Mutating a minibinder against a Burkholderia plantarii response regulator receiver protein

The target is a response regulator receiver protein from Burkholderia plantarii.

Target sequence: MRSEMTLSFFEHAEDDIVWWRSPDTIRSSHARMLVVDDDRDAAEAWQFLAQAMGFECLAVTNARQVCETVRRWQPFAVVLDVAMPGIDGCELARRLRGGADTRSAILIAWSGFTSDAAMANAREAGFDAHCAKPLAPSRVLAALRRAVDRDAGLHAR

Starting binder sequence: MTPQEARLIFAEVLINPPADPEKYLKKLLGVGEEIISGMPEEDQKEIRAEKKRIKKKIERIMKEQAQ

The two are predicted to dock like this:
């Protein structure tokens, strides 16, 4: 059963997410997610919001730790700021897609870059969705929450 | 507005400021003194301090983008 209070707080999101995989096919038996953002304030804010919506959330501010963290933590979803200094977010996505134990995570690009070229690069790198800043983070979290709730509804019935 | 609701607003503001800092400054300032004064006293100091810190961060971003 979903929390009505939590959903009412976050459900005024307009759908500005560009999906390259149907979100209705996303299901997860657990609520572990990872946020990657080199800005510590943003990373901690994501973690706070995700926990408020019932996720178990780790936040990583060092892009070099991302692949190992995904491998060990096994999140169903990764929200990745693609504009981190010194690190190519699309290259991280390719690495995650290339690993047998990391390729199944849902990869969401969190980006200020909206050009056709940037979008094509993100899709080609293996992101499942692109979220252009400034999007309400609650819209991303609500979409991910539905995947968890969808699975729980099947098992709770 | 509860202290938790203010903290949720602050979190949203912290995630997005480089994209539209003026919008998020306005959203932050919407958590005004009249609202904060209605909260429990133990929360007011923390909320004011966090608001001030976030405000300074956004103003720095706006200054950097204007150069």
């Amino acid at each position: 059963m979903r929390s009505e209070m939590t959903l009412s707080f976050f459900e005024h999101a307009e759908d500005d997410i560009v999906w390259w995989r149907s979100p209705d096919t996303i299901r997860s038996s657990h609520a572990r997610m990872l946020v990657v953002d080199d800005d510590r304030d943003a990373a901690e804010a994501w973690q706070f919001l995700a926990q408020a919506m019932g996720f178990e959330c780790l936040a990583v501010t060092n892009a070099r730790q991302v692949c190992e963290t995904v491998r060990r933590w096994q999140p169903f979803a990764v929200v990745l700021d693609v504009a981190m200094p010194g690190i190519d977010g699309c290259e991280l996505a390719r690495r995650l897609r290339g690993g047998a134990d990391t390729r199944s995570a849902i990869l969401i690009a969190w980006s200020g870059f909206t050009s056709d070229a940037a979008m094509a690069n993100a899709r080609e790198a293996g992101f499942d969705a692109h979220c252009a800043k400034p999007l309400a983070p609650s819209r991303v979290l609500a979409a991910l929450r539905r995947a968890v709730d969808r699975d729980a509804g099947l098992h709770a019935r | 507005m509860t202290p938790q609701e203010a903290r949720l607003i602050f979190a949203e503001v912290l995630i997005n400021p480089p994209a539209d800092p003026e919008k998020y400054l306005k959203k932050l300032l919407g958590v005004g003194e009249e609202i904060i004064s209605g909260m429990p006293e133990e929360d007011q100091k923390e909320i004011r301090a966090e608001k001030k810190r976030i405000k300074k961060k956004i103003e720095r971003i706006m200054k950097e983008q204007a150069q």

Every structure and outcome here is a computed prediction, and none has been checked by experiment.

Say we engineer I15->F into the binder. Gain, loss, or no real change in binding?

Prediction: A large loss. In the starting design, I15 on the binder's first helix nestles among target residues A45, W46, W110 and P137. With phenylalanine there, the complex can no longer be placed reliably. Both side chains are hydrophobic, so shape is the likely problem: a pocket that fits branched isoleucine may not take a broad, rigid ring. The starting design remains the current lead.

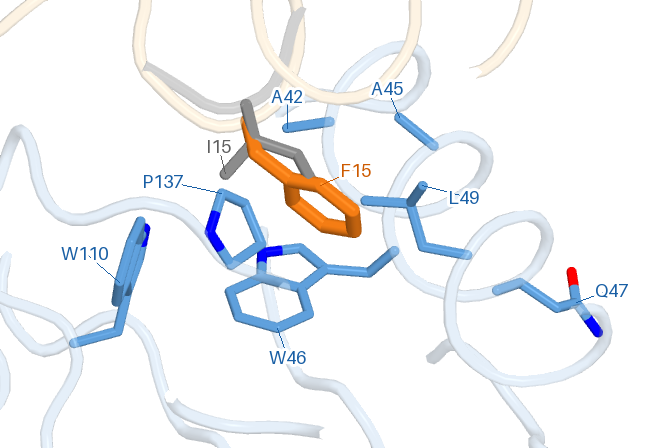
I15->F near target A45, W46, W110 and P137, with the variant laid onto the earlier design's pose; the old side chain is gray, the new one orange and target residues blue. Only one of the repeated predictions is pictured each time, with dashes for its possible hydrogen bonds; the text follows the consensus of the predictions, so the two can differ.

I only have budget for variants that improve binding. Does E5->W with K57->R qualify?

Prediction: It doesn't; modelled binding drops sharply, and no dependable bound structure emerges. In the current lead, E5 on the first helix touches target F9, while K57 on the fourth forms salt bridges with target D39 and D41. Arginine keeps the charge but changes its reach and shape, and tryptophan replaces an acid with a bulky ring. Either mutation could be responsible.

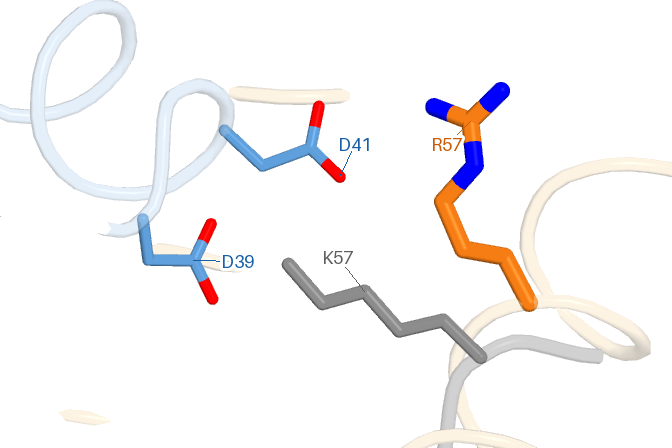
K57->R beside target D39 and D41, with the variant laid onto the earlier design's pose.

Rank L14->K with A19->R against the current lead: which binds the target more strongly?

Prediction: The current lead, by a wide margin. Its L14 rests against target D41 and A45, and its A19 against target K133 and P134, whereas the variant's position is uncertain. Lysine might pair with D41, but it gives up leucine's hydrophobic cover over A45. Arginine brings a long, positive side chain toward the positive K133. Both are plausible costs, and this variant cannot separate them.

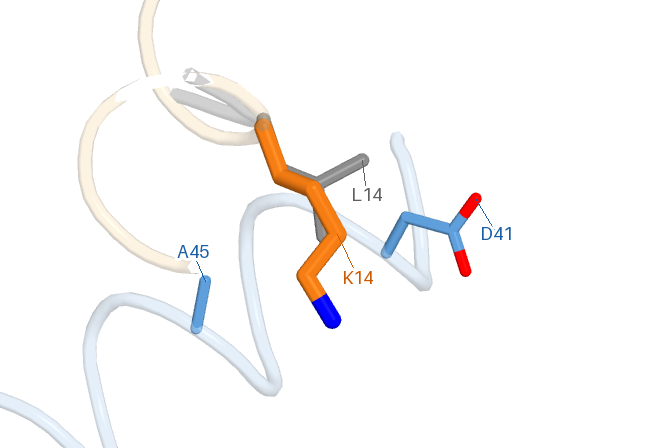
L14->K with target D41 and A45.

What happens to binding if we go with L14->Y?

Prediction: It is expected to get much weaker. The binder's leucine contacts with target D41 and A45 give way to a complex with no trustworthy arrangement. This time the mutation stands alone, so position 14 is itself sensitive. Tyrosine's flat ring and polar tip may suit this helical surface less well than a compact aliphatic side chain.

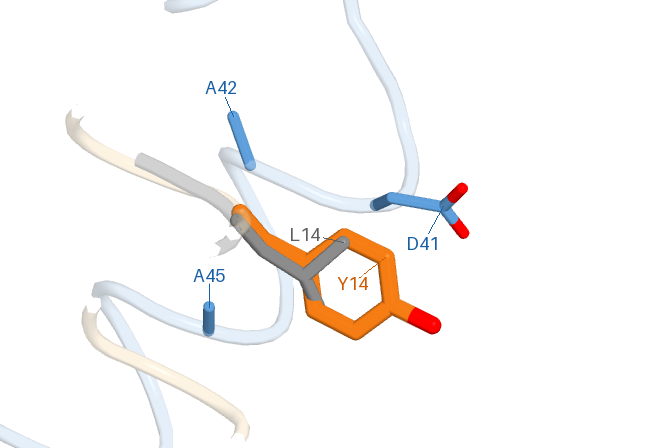
L14->Y with target D41, A42 and A45.

Suppose we put P3->A and P18->R into the binder. Does binding gain, lose, or hold level?

Prediction: A gain. Both positions belong to the first helix, and neither makes lasting contact with the target before or after. Binder L14 even loses touch with target A45, and binder N16 loses both target P134 and its hydrogen bond to the L135 backbone. The contacts therefore don't explain the gain. Proline restricts the backbone and cannot donate a helical hydrogen bond, so removing one or both may help the helix settle. This variant becomes the current lead, and both mutations carry forward.

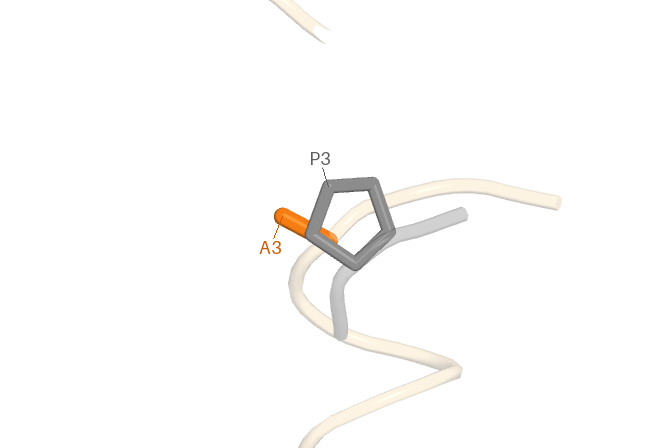
P3->A, with no target residue close enough to be drawn.

If only better binders earn a place in the budget, does R53->H qualify?

Prediction: It doesn't; computed binding goes down. R53, on the binder's fourth helix, forms a salt bridge with target D41. Histidine still touches D41 and hydrogen bonds to it, but it is shorter and mostly uncharged at neutral pH. The acidic side chain seems to prefer a full positive charge as its partner, so R53 stays.

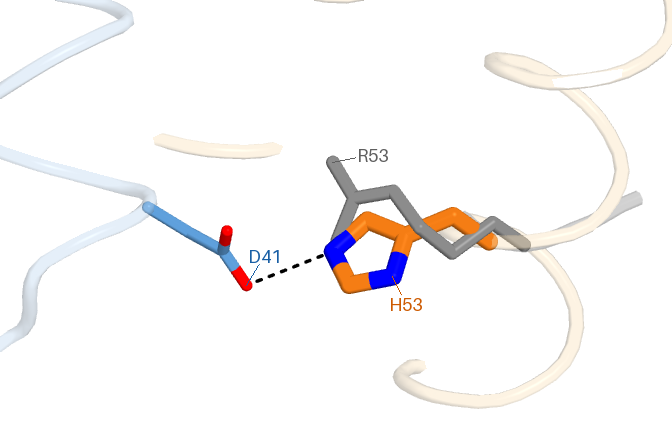
R53->H with target D41.

Set P17->A against the current lead: which binds more strongly?

Prediction: The variant appears far stronger. Neither proline nor alanine at this spot in the first helix holds a contact with the target, but nearby binder residues gain some: E12 with target P137, L14 with A45, and N16 with P134. Alanine favors helices, and it probably lets this stretch of backbone present its neighbors better. This variant is the new current lead, carrying P3->A, P17->A and P18->R.

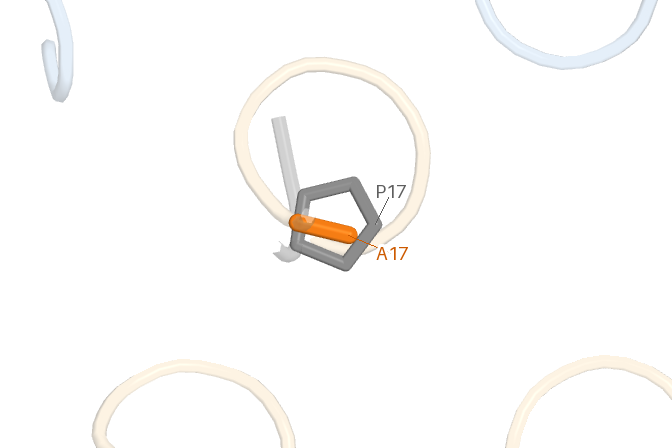
P17->A, with no target residue near enough to show.

Where does binding go if we choose A11->L with I15->T?

Prediction: It gets much weaker, and the variant finds no convincing way to sit on the target. In the current lead, A11 lies against target A45 and L49, one helical turn from I15 in its hydrophobic pocket. Leucine may crowd that close approach, while the smaller, polar threonine may leave the pocket by target W46 and W110 underfilled. The blame cannot be assigned to just one.

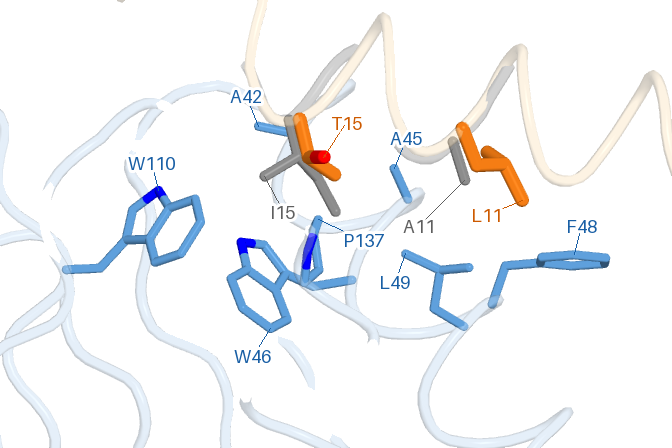
A11->L and I15->T among target A45, W46, L49, W110 and P137.

Say we engineer in E12->A and Y24->F. Gain, loss, or no real change?

Prediction: A loss. Binder E12 lies along target A136 and P137, whereas alanine leaves them and touches target F9 instead. On the binder's second helix, phenylalanine keeps the contact that Y24 makes with target P134 and lacks only the hydroxyl. The changed contacts point toward position 12, though neither mutation is isolated.

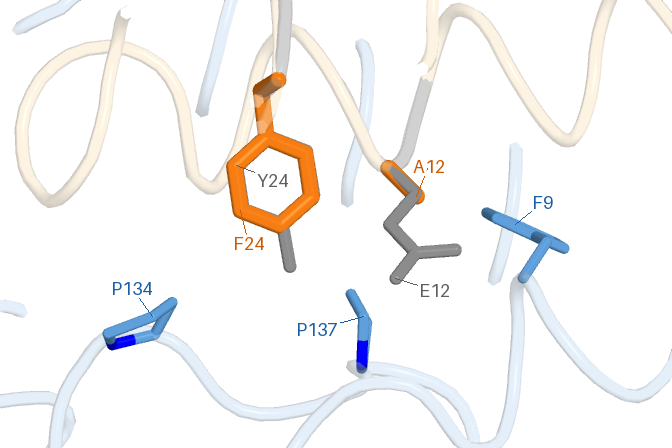
E12->A and Y24->F with target F9, P134 and P137, the old binder laid onto the new pose.

My budget covers only improvements in binding. Does L8->A with L14->W qualify?

Prediction: It doesn't; binding is expected to fall. Binder L8 covers target F48 and L49, which alanine only grazes. Tryptophan at 14 retains the contacts with target D41 and A45, so a large ring can be accommodated in this variant. However, binder K57 no longer lies snugly against D41, and a salt bridge that binder R18 makes with target D39 in the current lead disappears. Lost hydrophobic burial, a disturbed acidic patch, or both could explain the decline.

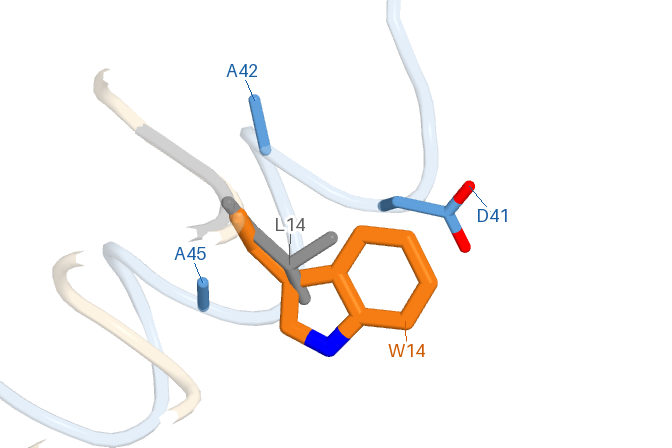
L14->W with target D41, A42 and A45, the old binder laid onto the new pose.

Rank N16->Q with A19->V against the current lead: which is the stronger binder?

Prediction: The current lead binds more strongly. Its N16 touches target P134 and hydrogen bonds to the backbone of L135. The longer glutamine keeps these, reaches target W110 and adds a hydrogen bond to the P134 backbone. Valine at 19, meanwhile, keeps alanine's contact with target K133 but loses P134. The added contacts at position 16 are not enough to make the pair an improvement.

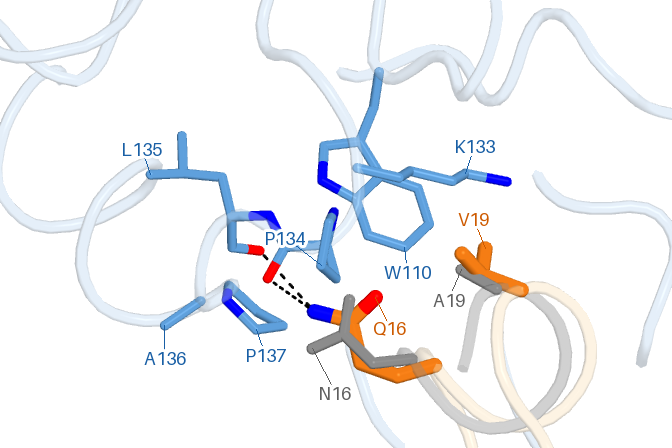
N16->Q and A19->V with target W110, K133, P134 and L135.

What happens to binding with A11->Y and N16->F?

Prediction: It gets far weaker in the model. Tyrosine at 11 adds target F48 to the A45 and L49 contacts. Phenylalanine at 16 touches target W110, P134 and P137, but cannot make asparagine's hydrogen bond to L135. The rest of the interface shifts: binder L8 leaves F48 and A19 leaves K133 and P134, while binder E12 meets target L49, and R18 and R53 gain salt bridges to target D41 and E44, respectively. One or both rings may be levering the helix out of place.

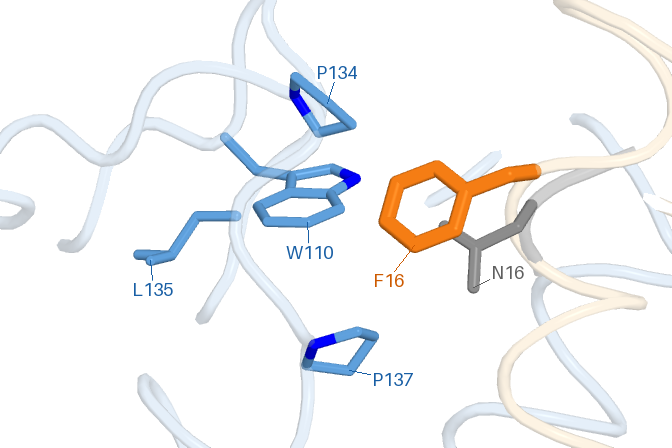
N16->F with target W110, P134, L135 and P137.

Suppose the binder gets Y24->R. Is that a gain, a loss, or no real change?

Prediction: No real change. The binder's tyrosine rests on target P134, and arginine only brushes it, while binder N16 picks up a hydrogen bond to the P134 backbone. Either the ring contributes little or the new bond compensates for it. With no clear advantage to the variant, the current lead keeps Y24.

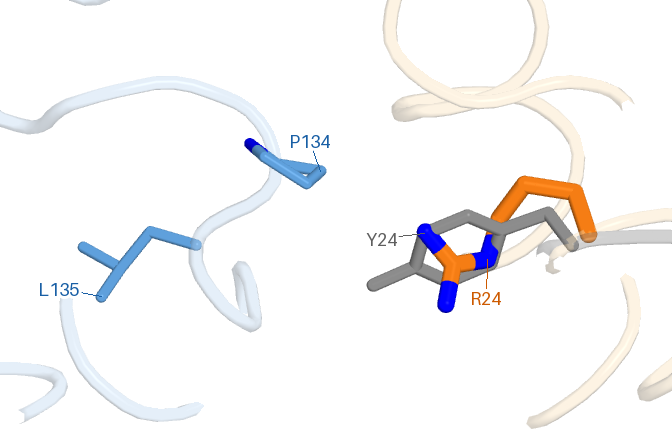
Y24->R with target P134 and L135.

I can only pay for variants that bind better. Does R7->Y with E12->A qualify?

Prediction: It doesn't; predicted binding falls steeply. Binder R7 leans on target F48, and tyrosine does the same, though without the charge. Alanine at 12 loses glutamate's contact with target A136 and only skims L49 and P137. This is another setback involving E12->A, which suggests that the longer side chain matters, but R7->Y may share the cost.

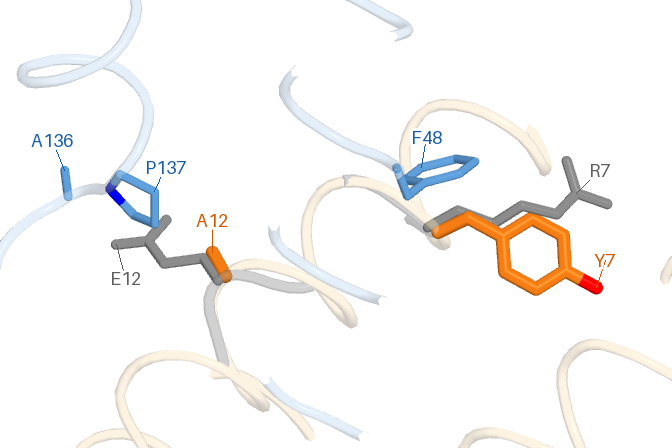
R7->Y and E12->A with target F48, A136 and P137.

Compare A19->V alone with the current lead: which binds the target more strongly?

Prediction: The current lead is stronger. As before, valine at binder position 19 touches target K133 but gives up P134. Its branched side chain may keep the binder from settling against this loop, and it is also less suited to a helix than alanine. This mutation could by itself account for the earlier decline alongside N16->Q, which leaves glutamine's own effect unresolved.

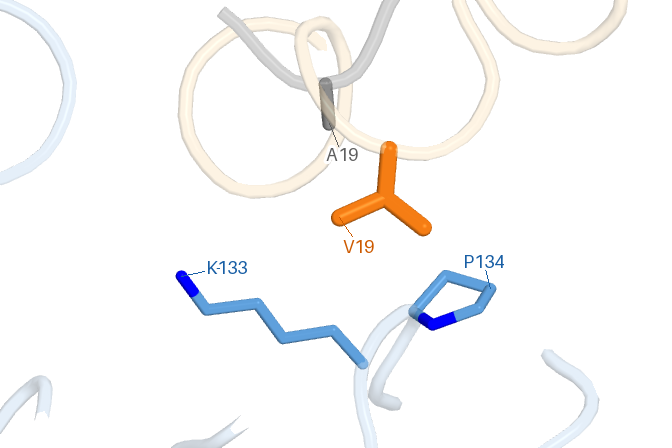
A19->V with target K133 and P134.

How does binding respond if we go with K57->F?

Prediction: It is expected to weaken greatly. Binder K57 forms salt bridges with target D39 and D41, while phenylalanine scarcely reaches either, and binder L14 also loses contact with D41. A nonpolar ring offers nothing to balance these negative charges. Together with R53->H, this suggests that the acidic patch needs positive partners.

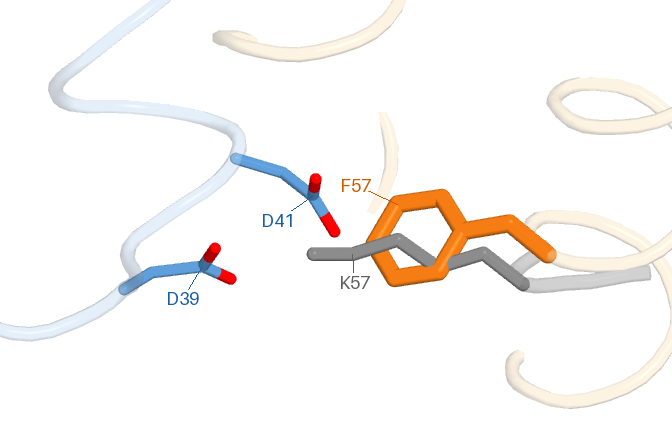
K57->F with target D39 and D41.

Say we engineer E12->A and N16->Y into the binder. Gain, loss, or no real change?

Prediction: A large loss. Alanine at 12 trades target A136 and P137 for target F10. Tyrosine at 16 touches target P134 and P137 but lacks the hydrogen bond to the L135 backbone. Farther along the helix, binder L8 loses target L49 and binder L14 loses target A45. The helix appears to be seated differently, and either mutation could contribute.

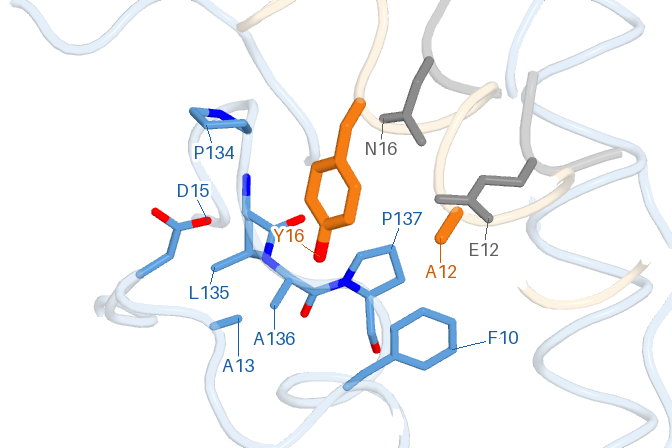
E12->A and N16->Y with target F10, P134, L135, A136 and P137.

The best design overall carries P3->A, P17->A and P18->R. It is predicted to bind far better than the starting design, with a confidently modelled interface.

Final binder sequence: MTAQEARLIFAEVLINARADPEKYLKKLLGVGEEIISGMPEEDQKEIRAEKKRIKKKIERIMKEQAQ

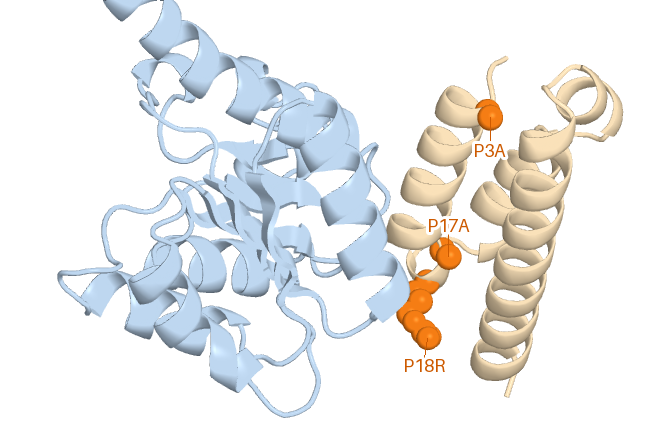
The whole final complex, with the target pale blue, the binder pale orange and the side chains that differ from the start as orange spheres.

The predictions favor a binder whose first helix lays closely fitting aliphatic side chains on the target's hydrophobic face. Binder I15 fills the pocket formed by target A45, W46, W110 and P137, L8 covers F48 and L49, A11 sits close to A45 and L49, and L14 spans D41 and A45. Aromatic replacements at 14 and 15 each fare poorly on their own. The evidence at 8 and 11, and for R7 beside target F48, comes only from paired mutations.

Along the target loop from K133 to A136, the predictions favor a small alanine at binder position 19. They also support keeping E12 against target A136 and P137 and an amide at 16 to hydrogen bond with the L135 backbone, although neither is tested alone. Binder position 24 appears more tolerant.

At target D39 and D41, they favor the positive charges of binder R53 and K57, joined in the final design by R18. Keeping the charge is no guarantee, since the variant containing K57->R also does badly. The things to avoid are extra bulk at close contacts, neutral replacements facing the acidic patch, and proline at binder position 17. Both predicted gains come from replacing prolines that have no lasting contact with the target.